Designing a nanobody against a Bacteroidota alpha/beta hydrolase

A methionine, with its long, flexible, greasy side chain, stands on a strand just ahead of a short loop. It marks the site on our target, an alpha/beta hydrolase from Bacteroidota, where a 116-residue nanobody is modelled to bind. All the structures and outcomes here are computed predictions, and none comes from an experiment.

Target sequence: MDFKQIDYLKMGNSRQQKAYDVLTAFQVFEKLKPYTPLLAGTIPIEIDLPGSDLDIICECGDHEDFASFLKETFGTMEGFEMKMKMFQGRTSTIANFTLEGIPVEIFGQQYPSAQQHAFRHMLVEHRILQERGVCFKAEVIRLKTEGMKTEPAFAYLLALEGDPYLALLELE

Starting nanobody: QVQLQESGGGLVQAGGSLRLSCAASGNNFRIEDAGWYRQAPGKEREFVAGIYEERTDYADSVKGRFTISRDNAKNTVYLQMNSLKPEDTAVYYCAATTDDDDTIYWGQGTQVTVSS

Modelled complex:
Amino acid sequence: MDFKQIDYLKMGNSRQQKAYDVLTAFQVFEKLKPYTPLLAGTIPIEIDLPGSDLDIICECGDHEDFASFLKETFGTMEGFEMKMKMFQGRTSTIANFTLEGIPVEIFGQQYPSAQQHAFRHMLVEHRILQERGVCFKAEVIRLKTEGMKTEPAFAYLLALEGDPYLALLELE
Amino acid sequence: QVQLQESGGGLVQAGGSLRLSCAASGNNFRIEDAGWYRQAPGKEREFVAGIYEERTDYADSVKGRFTISRDNAKNTVYLQMNSLKPEDTAVYYCAATTDDDDTIYWGQGTQVTVSS
């Protein structure tokens, strides 16, 4: 499966097909093209909960320019909010809004999109789901429904030690 | 008000070393997440190195040459820069957050000049 494109959503489950239609109708990836956008998170790998968002990972240069672009491009969308946060020394620009009832988050850093943790986590999680099968997938969803985050749920079920977010990347 | 102050910049020959310091001051300000950035004339400010707890990260251009570290007792973050190259010439900025909020604080910058 090529997760660097969104075409796989078109023939996916009903939530994935709606995501494809919305992303295409609003030309989200076309508008974000200068920032090498990648779709990450739980919807691409079918471990989403009702209310899960579309997570779009971007590589940006100057954060003030990227923030201005996001505000100009998506600023009139329902619930638009934007903030800057730091993650392990890297400044990140985060925008949140709603498109046709689907929550969207755009996350940008000065770092190649395909190497950002969220995308790498999704790829590792997808591989584990394929290797472990439907019973494991059901346990991941159960733990998440009980309030656990995705990476901690995988780390728990796999008996990984230490920080779940780093431990999962070691299984790449 | 929280203030970050960089020091340790200067002029150095290629192949040399410098150690930058970033000291935080302010009432109850404790550095939680921190990073070093640099900006050369006419270029965008770029990430150099970051640290959160025991986890570190580096830009590819400085891996193996630069080391970020911290001293929590002194509320200070360091950047050890070895094997310096002329392309490392820039104003270096410290950025940090506190354990109290997500606001990103920036220092005023310190000039590093590497002569060939």
């Amino acid at each position: 499966m090529d997760f660097k494109q969104i075409d796989y959503l078109k023939m996916g489950n009903s939530r994935q097909q709606k995501a494809y239609d919305v992303l295409t109708a609003f030309q989200v990836f076309e508008k974000l093209k200068p920032y090498t956008p990648l779709l990450a998170g739980t919807i691409p790998i079918e471990i989403d909960l009702p209310g899960s968002d579309l997570d779009i990972i971007c590589e940006c240069g100057d954060h003030e320019d990227f923030a201005s672009f996001l505000k100009e491009t998506f600023g009139t969308m329902e619930g638009f909010e934007m903030k800057m946060k730091m993650f392990q020394g890297r400044t990140s620009t985060i925008a949140n809004f709603t498109l046709e009832g689907i929550p969207v988050e755009i996350f940008g850093q000065q770092y190649p999109s395909a190497q950002q943790h969220a995308f790498r986590h999704m790829l590792v999680e997808h591989r584990i789901l394929q290797e472990r099968g439907v019973c494991f997938k059901a346990e991941v969803i159960r733990l998440k429904t009980e309030g656990m985050k995705t990476e901690p749920a995988f780390a728990y079920l796999l008996a990984l030690e230490g920080d779940p977010y780093l431990a999962l990347l070691e299984l790449e | 008000q929280v203030q970050l102050q960089e020091s340790g910049g200067g002029l150095v020959q290629a192949g040399g070393s410098l150690r930058l310091s970033c000291a935080a001051s302010g009432n109850n300000f404790r550095i939680e997440d921190a990073g070093w950035y640099r900006q050369a004339p006419g270029k965008e400010r770029e990430f150099v190195a970051g640290i959160y707890e025991e986890r570190t990260d580096y830009a590819d251009s400085v891996k193996g040459r630069f080391t970020i570290s911290r001293d929590n007792a002194k509320n200070t973050v360091y950047l050890q820069m070895n094997s310096l190259k002329p392309e490392d010439t820039a104003v270096y900025y410290c950025a940090a957050t506190t354990d109290d909020d997500d606001t990103i604080y920036w220092g005023q910058g310190t000039q590093v000049t590497v002569s060939s």

Numbering runs sequentially along each chain, not by an antibody scheme. That methionine is the target's Met86, and at the start it meets Thr97 and Ile104 of CDR3, the last of the nanobody's three variable loops. In CDR1, Asp33 hydrogen-bonds to the backbone of target Gln88 and Gly89. Salt bridges join the binder's Arg55, Asp57 and Asp102 to the target's Asp163, Arg90 and Lys85, respectively. A script picks the mutations, applying each set to the best design so far.

Candidate 1. With Asp33 to Leu, Tyr58 to Arg and Thr97 to Arg, the modelled complex seems far more loosely bound. No reliable pose emerges, so only the old contacts offer clues. Leucine cannot make Asp33's hydrogen bonds to the target loop, and arginine may be too large and charged for Thr97's place against target Met86.

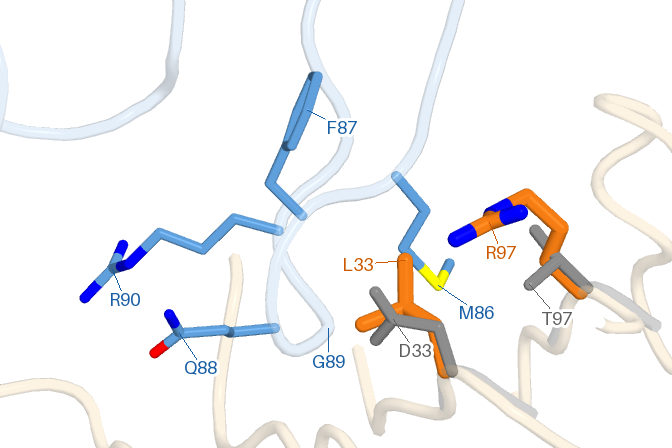
Asp33 to Leu and Thr97 to Arg overlaid on the earlier pose near target Met86 and Gln88, with old side chains gray, new ones orange and target residues blue. Only one of the repeated predictions is pictured each time, with dashes for its possible hydrogen bonds; the text counts only contacts that most of the models share.

Candidate 2. In silico, the variant with Gly35 to Pro, Ala95 to Pro and Thr97 to Ser declines sharply in affinity. It has no dependable placement on the target. All three original residues lie by target Met86, although Gly35 and Ala95 only graze it. Proline restricts the backbone and removes its amide hydrogen, so the nanobody's own fold may suffer.

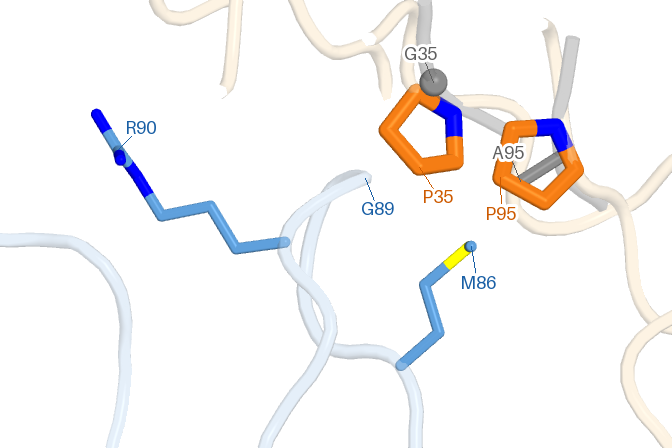
Gly35 to Pro and Ala95 to Pro on the earlier pose, beside target Met86, Gly89 and Arg90.

Candidate 3. For Tyr58 to Gln, Thr97 to Pro and Ile104 to Leu, the computed result is much weaker binding. Ile104 originally lies along target Met84, Lys85 and Met86. A differently branched side chain and a nearby proline could upset that fit, though the variant's pose is too uncertain to tell.

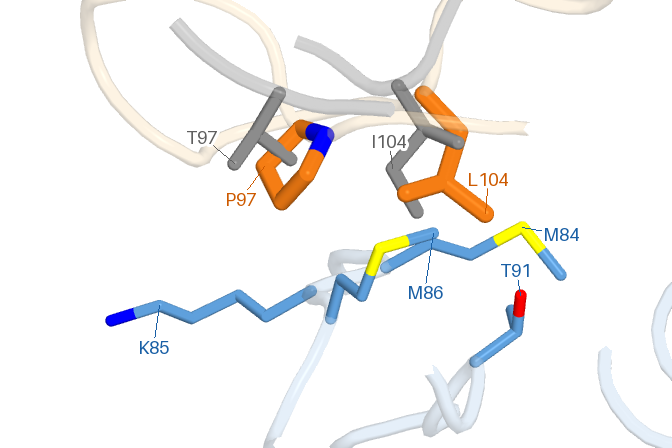
Ile104 to Leu and Thr97 to Pro on the earlier pose, with target Met84, Lys85 and Met86.

Candidate 4. Versus the best design so far, the combination of Tyr52 to Leu, Tyr58 to Glu and Ala96 to Lys is predicted to bind far worse. It finds no convincing pose. Losing the Tyr52 ring that rests on target Gln88 may contribute, as may a long, charged lysine where Ala96 skims target Met86.

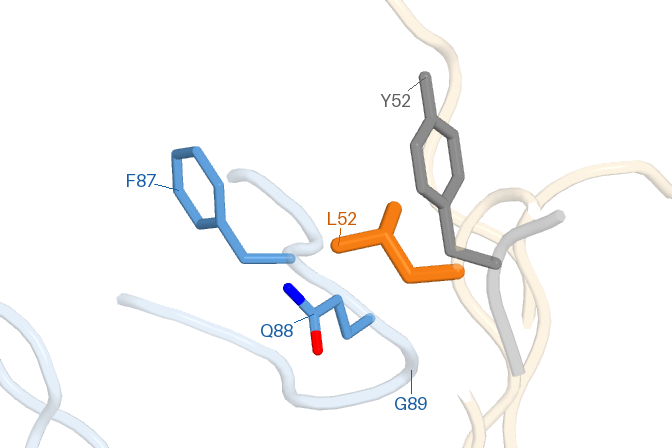
Tyr52 to Leu on the earlier pose, next to target Phe87, Gln88 and Gly89.

Candidate 5. Changing Gly50 to Val and Tyr52 to Arg greatly weakens predicted binding. The new contacts cannot be read with confidence. Gly50, in CDR2, sits just within reach of target Gln88 and Gly89, so valine could crowd that loop while Gln88 also loses its aromatic partner.

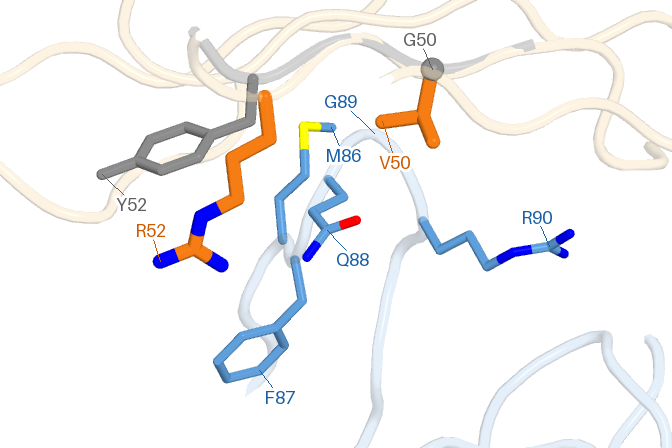
Tyr52 to Arg and Gly50 to Val on the earlier pose, around target Gln88 and Gly89.

Candidate 6. With Gly50 to Gln and Thr97 to Lys, the predicted complex looks much more loosely bound. Its geometry is unresolved. Both mutations lengthen small residues, one by the target loop and one against target Met86, which suggests a shortage of room.

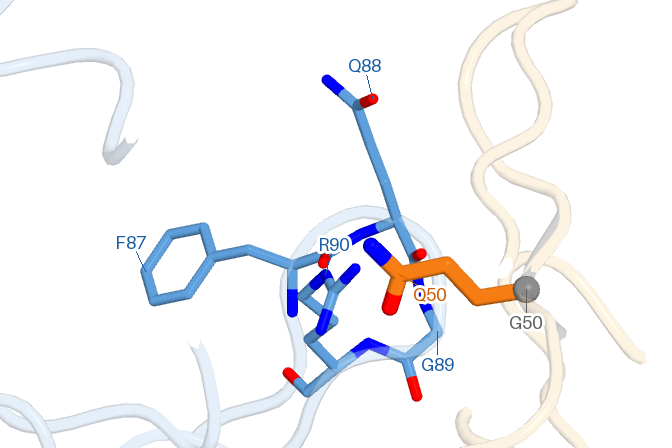
Gly50 to Gln on the earlier pose, facing target Gln88, Gly89 and Arg90.

Candidate 7. The computed affinity of the Gly35 to Asp and Gly50 to His variant falls far below that of the best design so far. Again no trustworthy pose appears. Both glycines brush target Gly89, and their lack of side chains may be what lets the loop approach. The starting design stays in place.

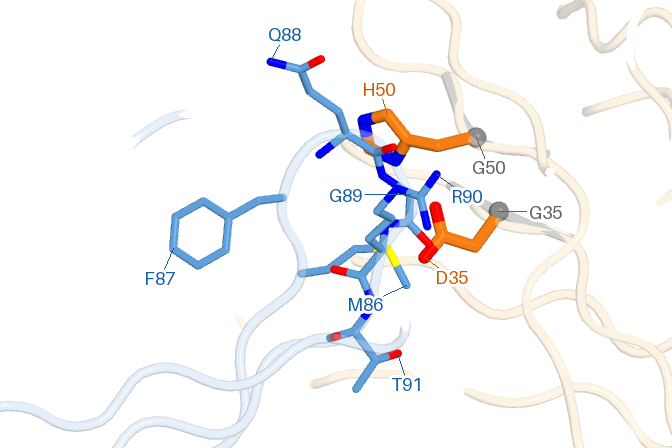
Gly50 to His and Gly35 to Asp on the earlier pose, along target Met86 through Thr91.

Candidate 8. For Glu53 to Leu and Arg55 to Tyr, the calculation gives tighter binding. Glu53 has no steady partner, whereas Leu53 rests against target Asp163. Tyr55 gives up arginine's salt bridge to Asp163, keeps the packing on target Gln88 and Leu166, and adds packing and a hydrogen bond with target His117. Elsewhere, binder Trp106 meets target Thr91, while binder Tyr37 loses a hydrogen bond to it. The broader CDR2 contact plausibly outweighs the losses, and both mutations carry forward.

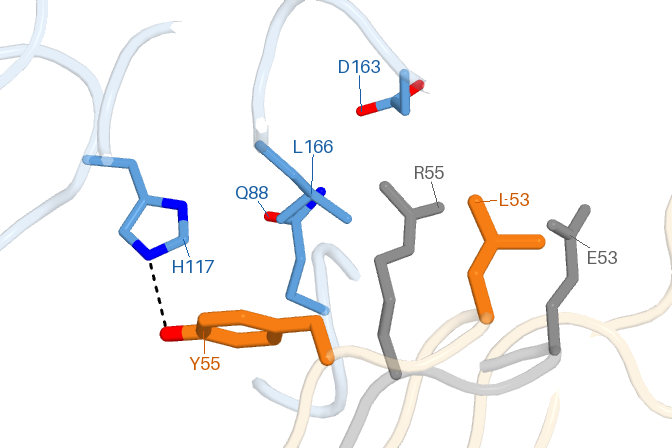
Arg55 to Tyr and Glu53 to Leu with target Gln88, His117, Asp163 and Leu166.

Candidate 9. Against the new best design so far, Ala34 to Gln with Ala96 to Met is expected to bind worse. Before and after, both positions make only glancing contact with target Met86. The added bulk gains no new partner, and the contacts do not explain the decline.

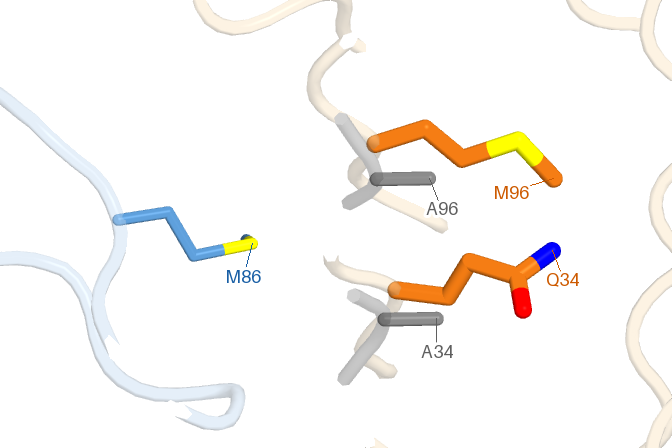
Ala34 to Gln and Ala96 to Met near target Met86.

Candidate 10. Changing Asp102 to Arg and Ile104 to Ala greatly improves predicted binding. The salt bridge to target Lys85 goes, but Arg102 lies against target Lys85 and Phe87, and its backbone hydrogen-bonds to that of target Met86. Ala104 packs less widely than isoleucine, yet bonds backbone to backbone with target Met84. A smaller side chain may let CDR3 pair with the target strand, though the two mutations are not tested apart. Binder Tyr37 also regains its bond to target Thr91, and binder Tyr52 gains one to target Asp163, while some contact with target Gly89 is lost. Both mutations are kept.

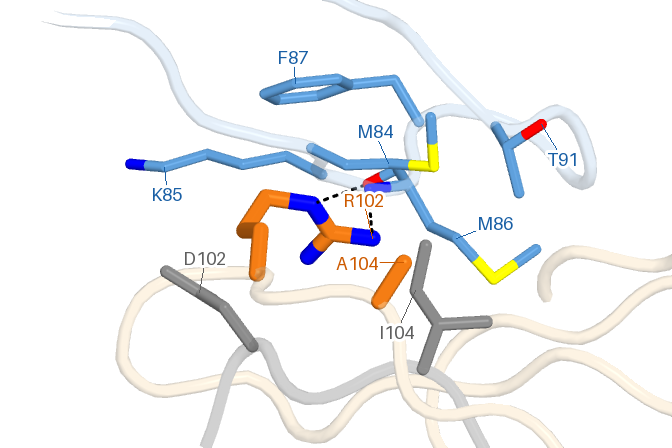
Ile104 to Ala and Asp102 to Arg beside target Met84, Lys85, Met86 and Phe87.

Candidate 11. With Asp57 to Phe and Ala104 to Phe, the modelled complex seems far more loosely bound. The nanobody adopts a different pose, with Phe57 against a patch that includes target Met148, Pro152 and Tyr156. The salt bridge from Asp57 to target Arg90 is gone, and Phe104 has no lasting contact where alanine pairs with target Met84. The new hydrophobic patch appears to be poor compensation.

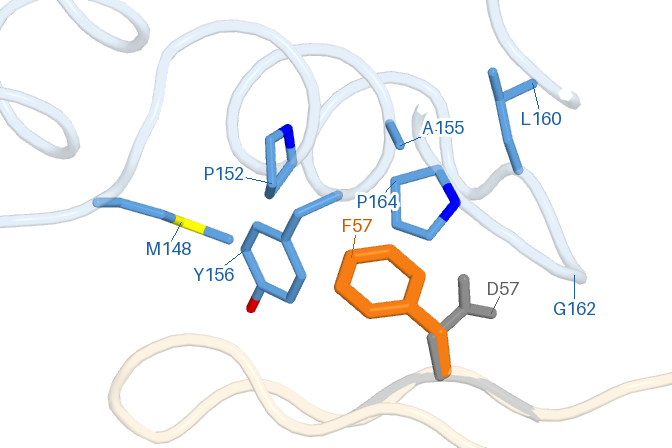
Asp57 to Phe, with the old binder laid onto the new pose, near target Met148, Pro152 and Tyr156.

Candidate 12. In silico, the variant with Glu32 to Tyr, Glu54 to Asp and Thr97 to Ser improves in affinity over the best design so far. The contacts hardly say why. Position 32 still has no steady partner, Asp54 just reaches target Leu166, and Ser97 packs against target Met86 as threonine does. Binder Ala104 now touches Met86 too, perhaps reflecting a closer fit. All three carry forward, and the serine's presence here points to the prolines as the likelier trouble in candidate 2.

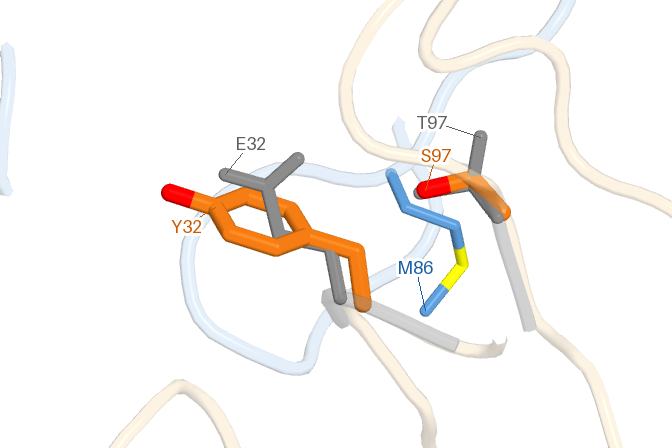
Thr97 to Ser and Glu32 to Tyr, shown with target Met86.

Candidate 13. For Tyr55 to Pro, Ala96 to Leu and Ser97 to Pro, computed binding is much weaker. The model settles on no clear arrangement. Proline cannot reproduce Tyr55's hydrogen bond to target His117, and a second proline may distort CDR3 beside target Met86.

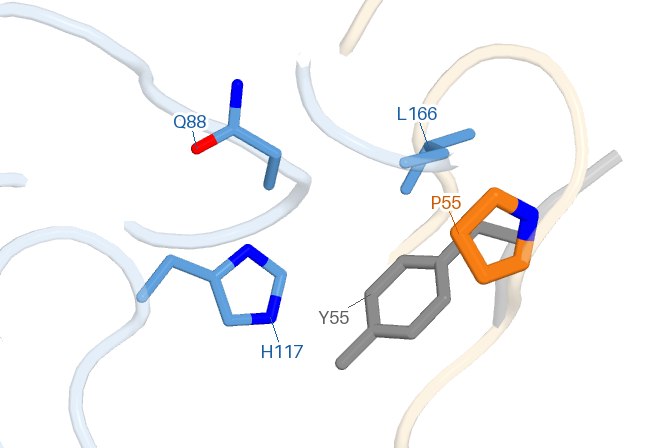
Tyr55 to Pro on the earlier pose, with target Gln88, His117 and Leu166.

Candidate 14. Versus the best design so far, Asp33 to Glu with Gly50 to Leu is predicted to bind far worse. Locally, little looks amiss: Glu33 loses contact with target Phe87 but keeps the hydrogen bonds to the loop, and Leu50 presses on target Gly89 and Arg90. Farther off, the binder's Phe47 and Tyr55 lose their hydrogen bonds to target Gln110 and His117, and its Leu53 leaves target Leu166. Extra bulk at the loop may lever these outer contacts apart.

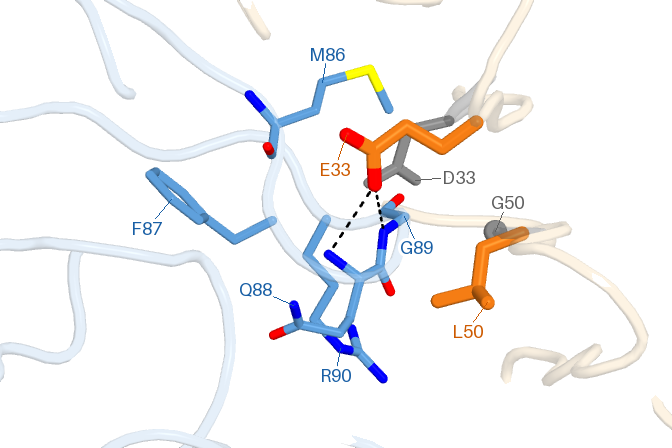
Asp33 to Glu and Gly50 to Leu along target Met86 through Arg90.

Candidate 15. Changing Asp33 to Ser, Asp57 to Val and Arg102 to Gln severely weakens modelled binding. No credible pose remains. Serine may be too short for Asp33's bonds to the target loop, and valine cannot form a salt bridge with target Arg90. Glutamine could in principle keep the backbone bond to target Met86, so its share is unclear.

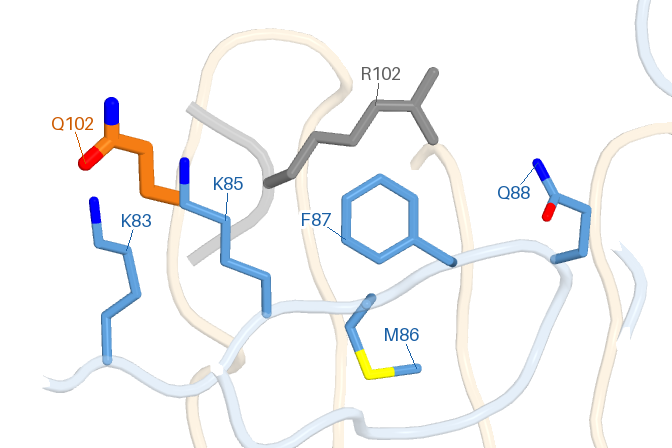
Arg102 to Gln on the earlier pose, near target Lys85, Met86 and Phe87.

Candidate 16. With Tyr52 to Phe, Tyr55 to Ile and Arg102 to Asp, the predicted complex seems much more loosely bound. Asp102 restores the salt bridge to target Lys85 and keeps the backbone bond to target Met86, so that bond does not require arginine. The visible losses are mostly in CDR2. Without the tyrosine hydroxyls, the hydrogen bonds to target Asp163 and His117 disappear, and binder Leu53 comes away from target Asp163 and Leu166, making this region the likelier cause.

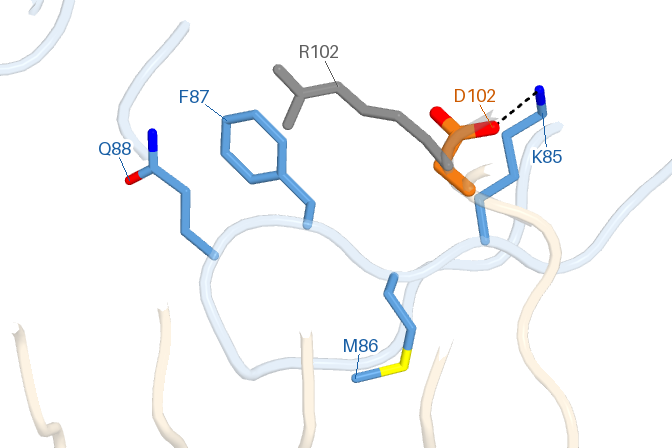
Arg102 to Asp with target Lys85, Met86, Phe87 and Gln88.

Candidate 17. The computed affinity of the variant with Tyr52 to Phe, Tyr55 to Phe and Asp57 to Trp drops steeply. Its position on the target is uncertain. All three new side chains are aromatic, but they lack the hydroxyls and the carboxylate that engage target Asp163, His117 and Arg90, suggesting that rings alone are not enough.

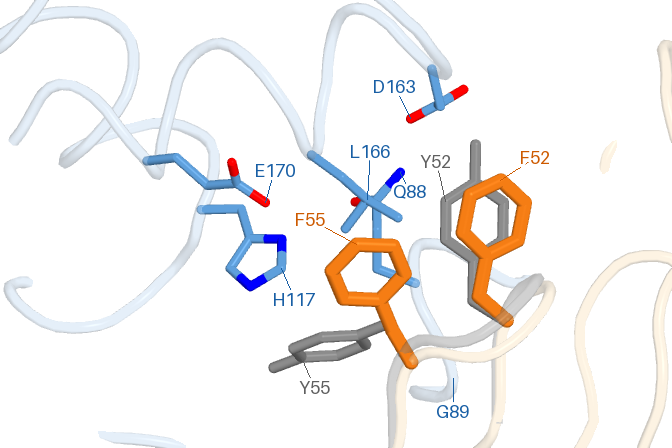
Tyr52 to Phe and Tyr55 to Phe on the earlier pose, near target His117, Asp163 and Leu166.

The best design overall is candidate 12, which includes the mutations of candidates 8 and 10. It has a confidently modelled interface and is predicted to bind far better than the start.

Final nanobody: QVQLQESGGGLVQAGGSLRLSCAASGNNFRIYDAGWYRQAPGKEREFVAGIYLDYTDYADSVKGRFTISRDNAKNTVYLQMNSLKPEDTAVYYCAASTDDDRTAYWGQGTQVTVSS

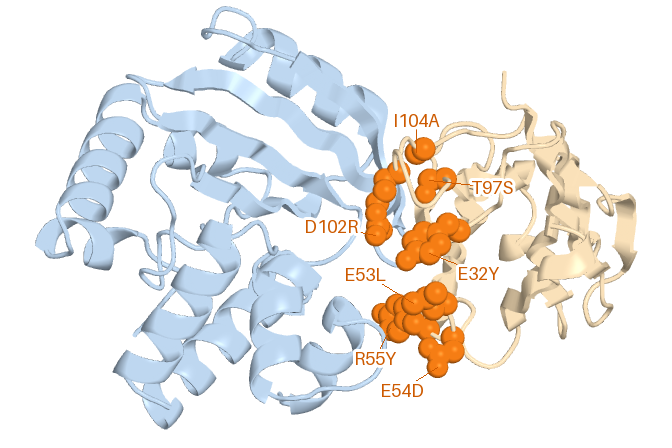
The whole final complex, with the target pale blue, the binder pale orange and side chains that differ from the start as orange spheres.

So what does this target want? Mutations always come in groups here, so preferences at single positions are inferences. Along the target strand from Met84 to Met86, the predictions favor a CDR3 that pairs backbone to backbone, with small residues at binder positions 97 and 104 and arginine accepted at 102. Around the target loop, they favor a short acid at binder position 33 to bond with the backbone, another at 57 for target Arg90, and glycines at 35 and 50 to leave room.

Toward target His117, Asp163 and Leu166, the favored CDR2 has tyrosines at 52 and 55, supplying both rings and hydroxyls, and a hydrophobic leucine at 53. The binder's unchanged framework residues Tyr37, Glu44, Arg45, Phe47 and Trp106 complete the interface. The predictions argue against introducing prolines at this interface, enlarging binder positions 35, 50 or 96, placing a large ring at 104, and trading the polar contacts of CDR2 for hydrophobic bulk.